Side-chain edits in a minibinder against a DUF507 protein

The starting design is a 92-residue helical minibinder, modelled against a mostly helical patch of a DUF507 domain-containing protein from Campylobacterota. Every structure and every effect on binding here comes from computer prediction rather than measurement.

Target sequence: MRLRLPHAPYVANKIAIDLFNAPFVKLTSGIEPVAKIAQEVLEEELKKEAALDEHVREIIEENEEEIEFNLADTRELFKLIKKRLAPEYGVILDFEDKYNDMAHKILKRLYEEDLILYDVPDNKVKNVIFDAIMNYIKSYDEIEDVVLEKISHYKKKLIPGTEEFELVFQRMFEDELRRRGMLQ

Starting design: NDDDASDDPTDPYNQFLRAVFEVLMLFLMTLIILLKAADKNGQYAEARHLIYQIFDILRNSPVNSKKAIRRIIALLIEAAEALERNRKAAAQ

A model of the two together, with the target as the first chain:
């Protein structure tokens, strides 16, 4: 499971909360400016991958007839083309390396903005950020399952893909995040 | 088996060759797509034509045909040489 662009605010808030609670870190201006910076970095990086994926999709669509004629596996072609083009977009494809790099970038920005103080090695603070990201990703399927179960007991049948379903899902999802201490 | 052996899908040797050809097809298709995207003046047309001949052989020949395999290898070498000529021309 990878982090999706609409979830960047939630991950950014979790990062800020986890940094605030870390005993070896001091936030000079509290949680809100840290979450803002983390969100900006996460969104910037996730937009690069979205742009890459869109470009690869366009390339495949432009070659659809030739791919079909030669019976080539479109899903494997997507992966190979994406791998070739990823460096040009500044996208890291390895799951752990991608989010480790994002965590380094977030810490660098927080330090440059004078939002964070610590006297431990940089990597220890970076790992708080990295673990926040990874724990959100790991927890997402469980949180989604809980929310979908709650929706199944909603007194009105909600159709996935409709605006009403999405609004109720988002509300319950945020409530579940608050229950877990991952959102204020 | 022999050069004229059938393309029996249960023969382990034919299964291995088919897997190799599927990987080759994916690699060459990726290359064709990227060459078409990079081609401004038809500069990769020779290499693309050679690769299309490989596709034709792969579609129309048993995977264990030694004649087809030798032709594919020759075409791969020719395509690599054509791409090298294109690289040298672009460097000037």
């Amino acid at each position: 499971m990878r982090l999706r662009l609409p979830h960047a605010p939630y991950v950014a808030n979790k990062i800020a909360i986890d940094l605030f609670n870390a005993p070896f870190v001091k936030l000079t201006s509290g949680i809100e400016p840290v979450a803002k910076i983390a969100q900006e970095v996460l969104e910037e990086e996730l937009k690069k991958e979205a742009a890459l994926d869109e470009h690869v999709r366009e390339i495949i669509e432009e070659n659809e007839e030739e791919i079909e004629f030669n019976l080539a596996d479109t899903r494997e072609l997507f992966k190979l083309i994406k791998k070739r083009l990823a460096p040009e977009y500044g996208v890291i494809l390895d799951f752990e390396d991608k989010y480790n790099d994002m965590a380094h970038k977030i810490l660098k920005r927080l330090y440059e903005e004078d939002l964070i103080l610590y006297d431990v090695p940089d990597n220890k603070v970076k790992n708080v950020i990295f673990d926040a990201i990874m724990n959100y990703i790991k927890s997402y399927d469980e949180i989604e399952d809980v929310v979908l179960e709650k929706i199944s007991h909603y007194k009105k049948k909600l159709i996935p893909g409709t605006e009403e379903f999405e609004l109720v899902f988002q509300r319950m999802f945020e409530d579940e995040l608050r229950r877990r201490g991952m959102l204020q | 088996n022999d050069d004229d052996a059938s393309d029996d899908p249960t023969d382990p040797y034919n299964q291995f060759l088919r897997a190799v050809f599927e990987v080759l097809m994916l690699f060459l298709m990726t290359l064709i797509i990227l060459l078409k995207a990079a081609d401004k003046n038809g500069q990769y047309a020779e290499a693309r034509h050679l690769i299309y001949q490989i596709f034709d052989i792969l579609r129309n020949s048993p995977v264990n045909s030694k004649k087809a395999i030798r032709r594919i290898i020759a075409l791969l070498i020719e395509a690599a040489e054509a791409l090298e000529r294109n690289r040298k021309a672009a460097a000037q």

The binder's first helix supplies most of the interface: Leu26, Met29, Thr30 and Ile33 cover a nonpolar surface formed by target Ile67, Leu77, Leu80 and Ile81. From its second helix, Tyr52, Phe55 and Arg59 reach target Glu66, Phe69 and Asn70. Each trial edits the parent sequence, meaning the best binder so far, and is compared with it.

Q: Binder Leu26 rests against target Asp73, Glu76 and Leu77, and binder Ile33 against target Asn63, Ile67 and Ile81. What does L26H/I33Y do?

A: The variant ranks lower and has no reliable predicted placement. Either ring may fit poorly where a branched side chain sat.

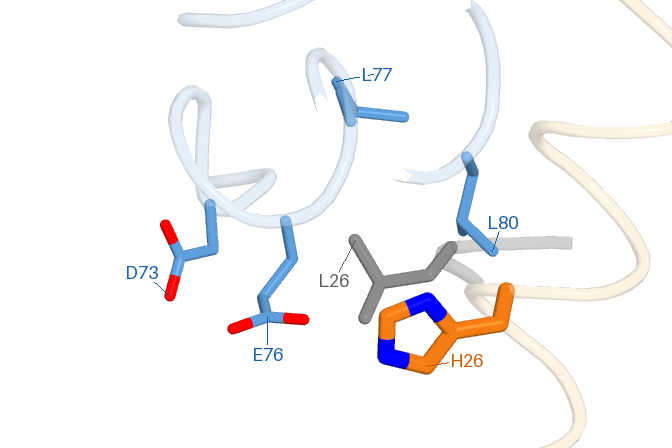
L26H overlaid on the parent pose near target Asp73, Glu76, Leu77 and Leu80, with the old side chain gray, the new one orange and target residues blue. The close-ups each come from a single predicted structure, whose polar contacts are dashed; some don't hold up in repeat predictions, and the text doesn't count them.

Q: Binder Tyr52 lies against target Glu66 and hydrogen-bonds to it, while binder Lys67, on the third helix, has no steady partner. How does Y52R/K67R fare?

A: Predicted affinity is lower. Arginine could in principle pair with glutamate, but no dependable complex emerges to explain the result.

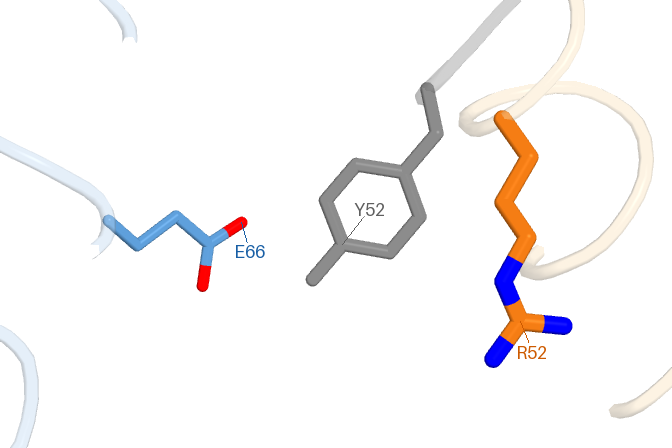
Y52R overlaid on the parent pose beside target Glu66.

Q: Binder Met29 nestles among target Glu66, Ile67, Asn70 and Leu77. Binder Lys36 hydrogen-bonds to target Asn63 and forms a salt bridge with Glu66. What follows from M29Y/K36S?

A: This is a poorer predicted binder, with an uncertain pose. Serine is probably too short to replace lysine's bonds, and tyrosine may be too rigid for methionine's space.

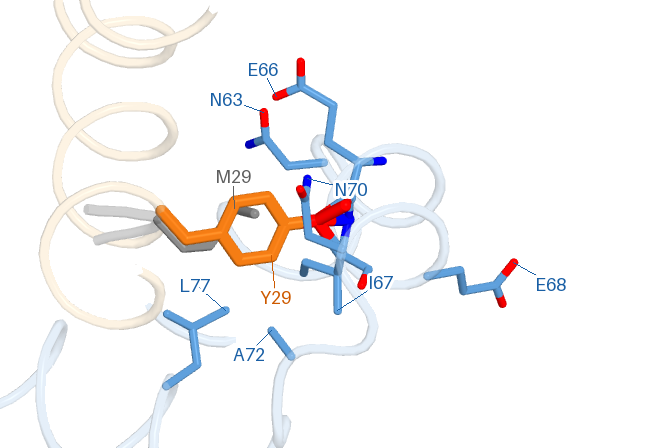
M29Y among target Glu66, Ile67, Asn70 and Leu77.

Q: What if that same methionine alone changes, through M29R?

A: The design ranks lower and cannot be placed with confidence. Arginine is also long and flexible, but its charge is probably costly to bury beside target Ile67 and Leu77.

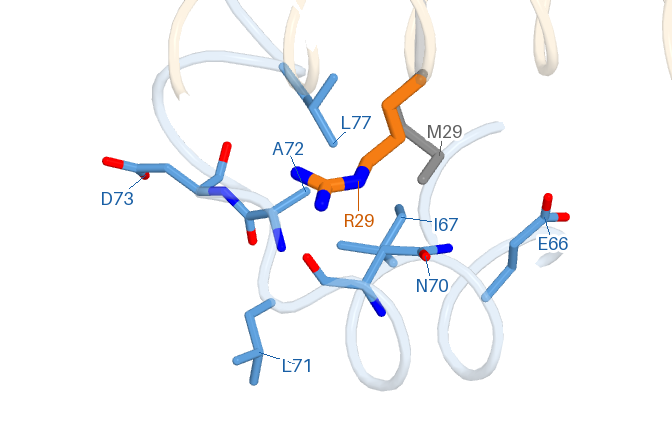
M29R overlaid on the parent pose near target Glu66, Ile67, Asn70 and Leu77.

Q: M29H/T30V replaces the methionine along with binder Thr30, which touches target Leu80 and Ile81. What is the result?

A: Predicted affinity is lower, and the pose is unresolved. Valine is close to threonine in shape, so polar histidine is the likelier cause, although this trial does not separate them.

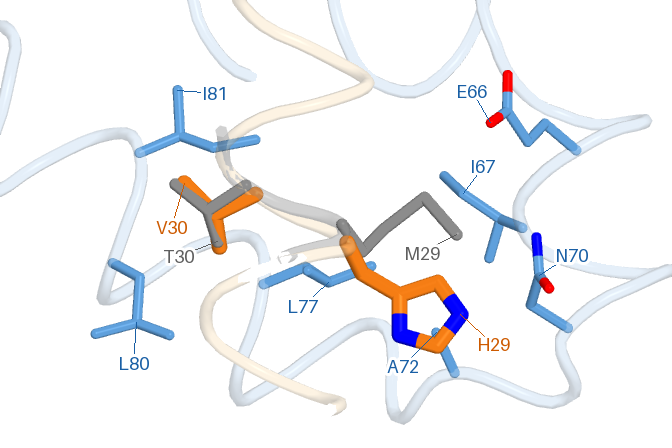
M29H/T30V with target Ile67, Asn70, Leu77, Leu80 and Ile81.

Q: Binder Leu34, on the first helix, leans on target Arg84. What does L34F do?

A: It gives a far better predicted binder and joins the parent sequence. Phe34 contacts target Ile81 and Leu85 as well as Arg84, while binder Ile33 lets go of Ile81. The broader ring probably covers this hydrophobic patch more fully.

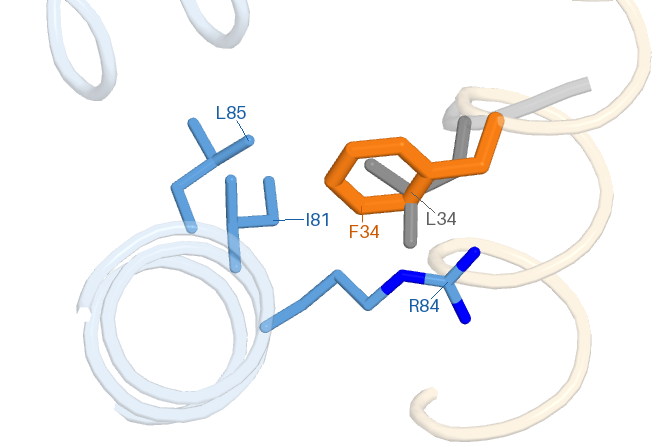
L34F beside target Ile81, Arg84 and Leu85.

Q: F34Y adds a hydroxyl to the ring lying against target Ile81, Arg84 and Leu85. How does it compare?

A: It ranks far lower, with no trustworthy pose. The hydroxyl may crowd the patch, or lose its surrounding water without finding a hydrogen-bond partner.

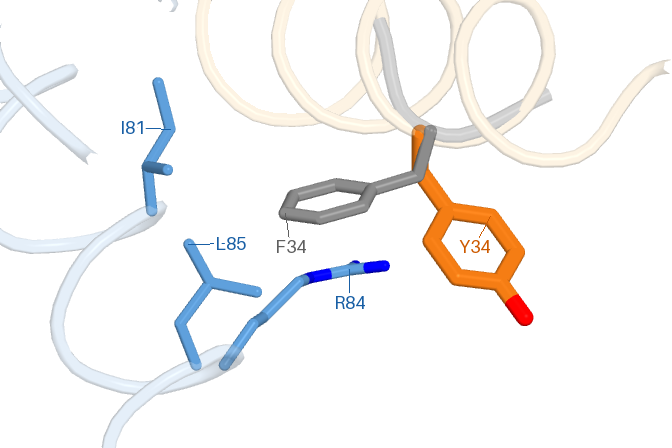
F34Y beside target Ile81, Arg84 and Leu85.

Q: Binder Met29 now touches target Glu66, Ile67, Asn70, Ala72 and Leu77, and binder Ile33 touches target Asn63. What about M29Y/I33Y?

A: Predicted affinity is far lower, and the binder's position is uncertain. Bulky rings one helical turn apart may keep the helix from settling against the target.

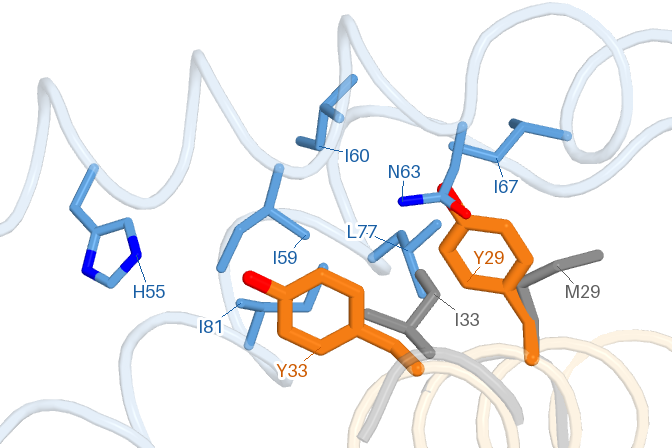
M29Y/I33Y overlaid on the parent pose near target Ile59, Asn63, Ile67, Leu77 and Ile81.

Q: On the binder's first helix, Met25 meets target Asn70 and Ala72, while Phe27 grazes target Leu80. What comes of M25R/F27E?

A: The variant ranks higher, and both edits are carried forward. Arg25 lies against target Leu71, Glu27 still only brushes Leu80, and binder Met29 loses contact with target Asn70. Charged side chains may suit these partly exposed positions, but the contacts do not clearly explain the gain.

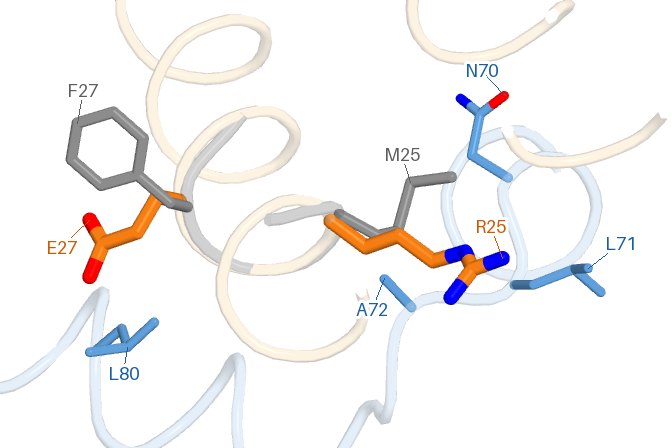
M25R/F27E with target Asn70, Leu71, Ala72 and Leu80.

Q: Binder Phe34 covers target Ile81, Arg84 and Leu85. Binder Arg59 rests on target Phe69 and hydrogen-bonds to Asn70. How does F34D/R59L fare?

A: It is a far poorer predicted binder, lacking a reliable pose. Aspartate probably cannot replace the ring's nonpolar surface, even with target Arg84 nearby, and leucine's side chain cannot hydrogen-bond. Either edit could be responsible.

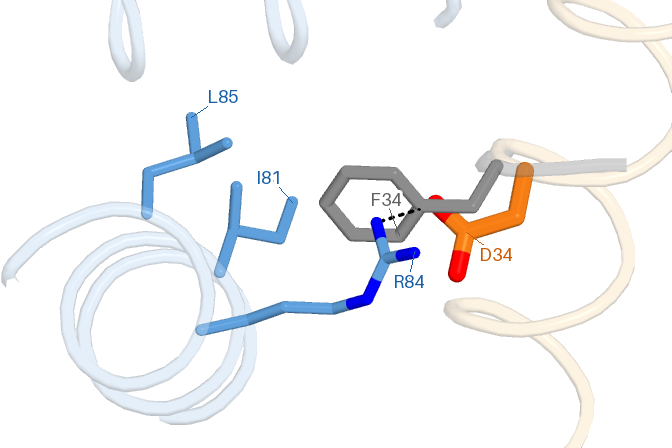
F34D beside target Ile81, Arg84 and Leu85.

Q: Binder Glu22 has no steady contact, while binder Leu26 touches target Asp73, Glu76, Leu77 and Leu80. What does E22Q/L26D do?

A: Predicted affinity is higher, and the pair enters the parent sequence. Both new side chains hydrogen-bond to the backbone of a target loop, Gln22 at Leu71 and Asp26 at Asp73. Asp26 also stays against target Asp73, Glu76 and Leu77. Binder Glu27 and Thr30 settle onto target Leu80, and binder Met29 regains target Asn70. Together these gains plausibly outweigh repulsion between the neighboring aspartates.

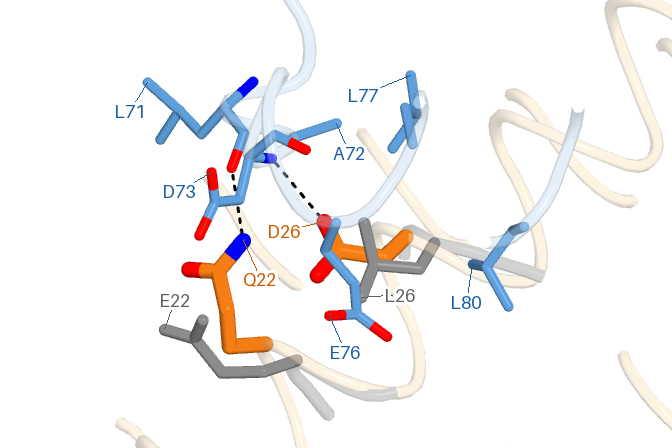
E22Q/L26D with target Leu71, Ala72, Asp73, Glu76, Leu77 and Leu80.

Q: Binder Ile33 touches target Asn63, and binder Arg59 engages target Phe69 and Asn70. What happens with I33M/R59E?

A: The design ranks far lower. Met33 reaches widely, to target Ile59, Asn63, Ile67, Leu77 and Ile81, but Glu59 finds no steady partner. Losing arginine's contacts and reversing its charge near an acidic surface is the likelier cause, though neither edit is tested alone.

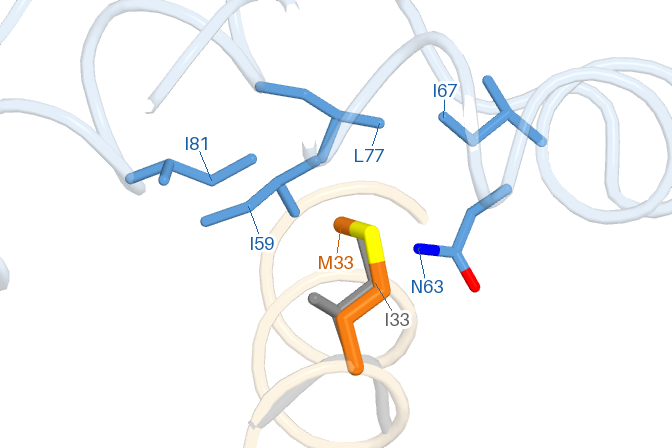
I33M among target Ile59, Asn63, Ile67, Leu77 and Ile81.

Q: Binder Gln22 bonds to the backbone of target Leu71, and binder Lys36 to target Asn63 and Glu66. How does Q22T/K36G compare?

A: It is a poorer predicted binder. Neither replacement holds a contact, presumably for lack of reach, and glycine may also loosen the helix.

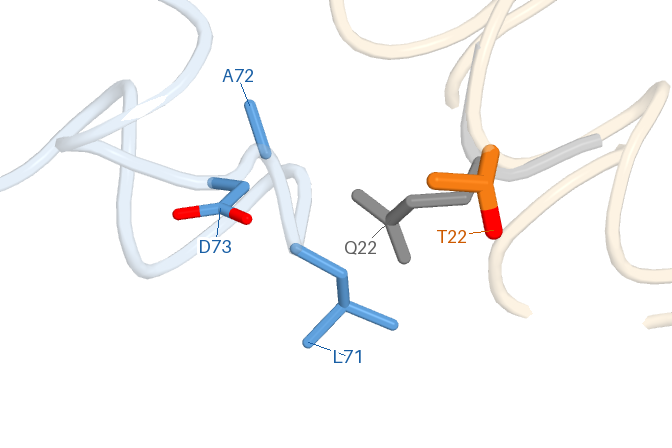
Q22T near target Leu71, Ala72 and Asp73.

Q: Binder Ile32 skims target Glu66, the hydrogen-bond partner of binder Tyr52. What is the effect of I32N/Y52V?

A: Predicted affinity is about the same, so the parent sequence stays. Val52 loses touch with the target, but Asn32 hydrogen-bonds to Glu66 and binder Arg59 adds packing against target Asn70. One hydrogen bond may be standing in for the other.

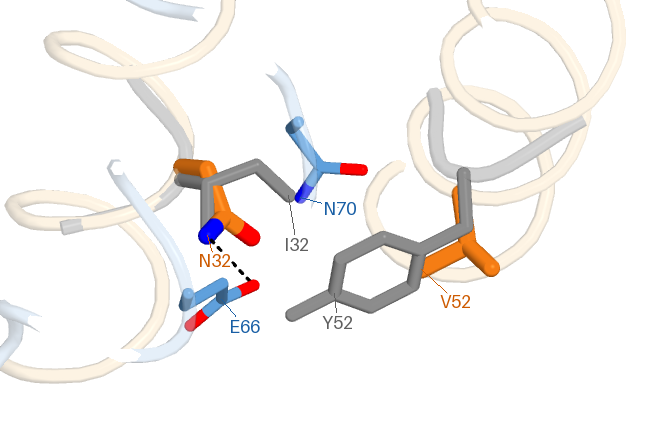
I32N/Y52V with target Glu66 and Asn70.

Q: Binder Ala37, on the first helix, makes no lasting contact. What does A37M do?

A: The ranking hardly moves, and the edit is not kept. Met37 reaches target Ile59, but this peripheral contact may bury too little surface to matter.

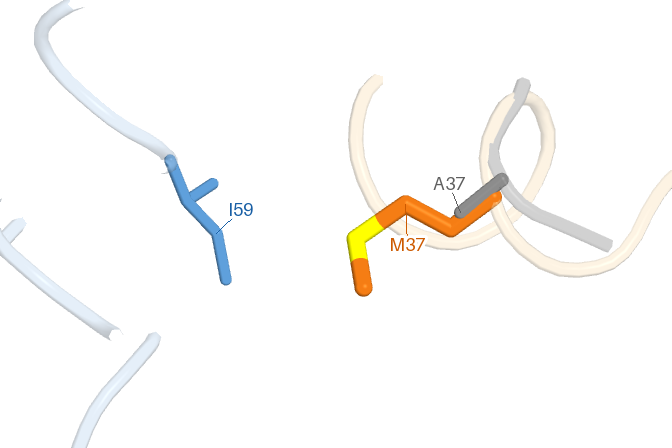
A37M beside target Ile59.

Q: What about I32L, at the binder position that lightly touches target Glu66?

A: It is a comparable predicted binder, and the parent sequence stands. Leu32 only brushes target Glu66 and Asn70, while binder Tyr52 loses its packing against Glu66. Exchanging similar side chains at the margin probably changes little.

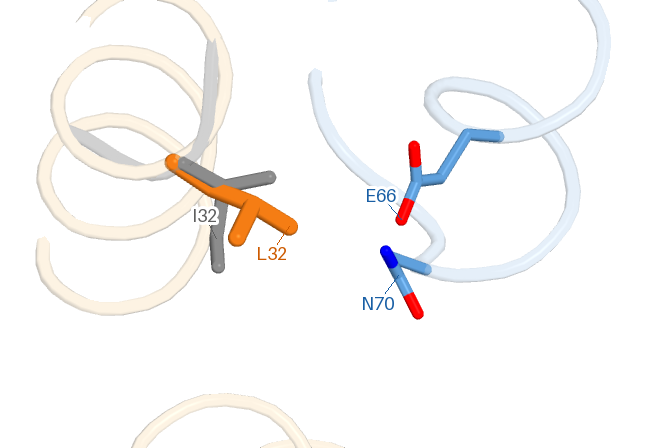
I32L near target Glu66 and Asn70.

Q: Binder Gln22 and Asp26 hold the target backbone at Leu71 and Asp73. How does Q22R/D26L fare?

A: It ranks lower. Arg22 has no steady partner, and Leu26 lies against target Asp73, Glu76 and Leu77 without a hydrogen bond. Binder Ile33 gains target Ile59, while binder Glu27 loses target Leu80. The backbone bonds appear to be worth more than relief from the charge repulsion.

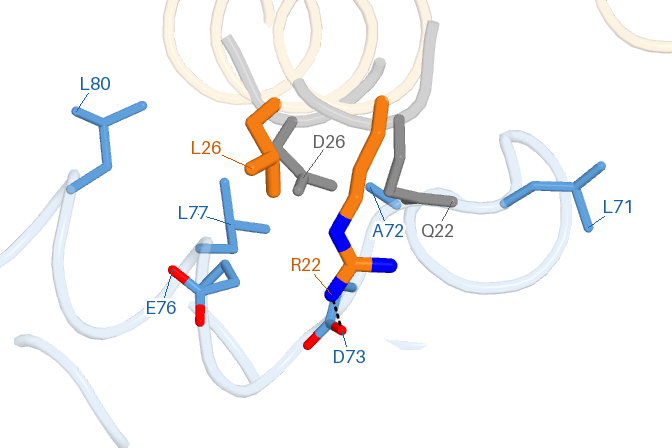
Q22R/D26L with target Leu71, Ala72, Asp73, Glu76, Leu77 and Leu80.

The best design overall carries E22Q/M25R/L26D/F27E/L34F. It is a far better predicted binder than the start, with a confidently modelled interface.

Final sequence: NDDDASDDPTDPYNQFLRAVFQVLRDELMTLIIFLKAADKNGQYAEARHLIYQIFDILRNSPVNSKKAIRRIIALLIEAAEALERNRKAAAQ

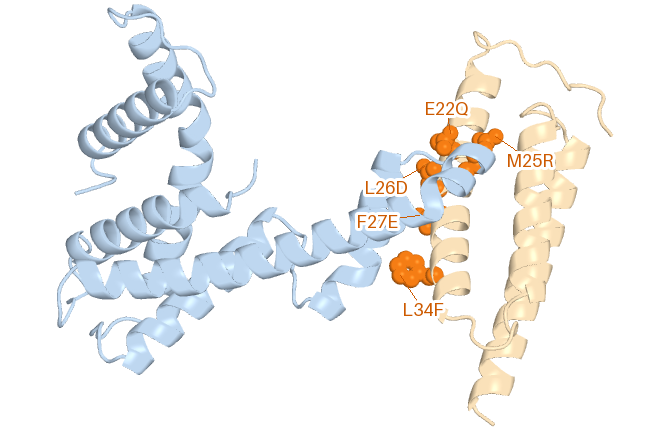
The whole final complex, with the target pale blue, the binder pale orange and side chains that differ from the start as orange spheres.

Q: What does this target want from a binder?

A: The predictions favor a helix with a nonpolar center and polar contacts around it. The clearest preference is phenylalanine at binder position 34, against target Ile81, Arg84 and Leu85. Flexible, uncharged methionine suits position 29, beside target Ile67 and Leu77, while binder Thr30, Ile33 and Phe55 supply further packing.

Around that center, the predictions favor binder Gln22 with Asp26 to bond to the target's loop backbone, and Arg25 with Glu27 at the rim, each supported only as a pair. They also favor keeping binder Lys36 for target Asn63 and Glu66, and binder Arg59 for target Phe69 and Asn70, again on the evidence of combined edits. A hydrogen bond to target Glu66 can apparently come from either binder Tyr52 or Asn32.

The predictions argue against tyrosine at 34 and arginine at 29. Less directly, they disfavor aspartate at 34, rings at 29 or 33, and short side chains at 36. Added contact alone, as at position 37, need not raise predicted affinity.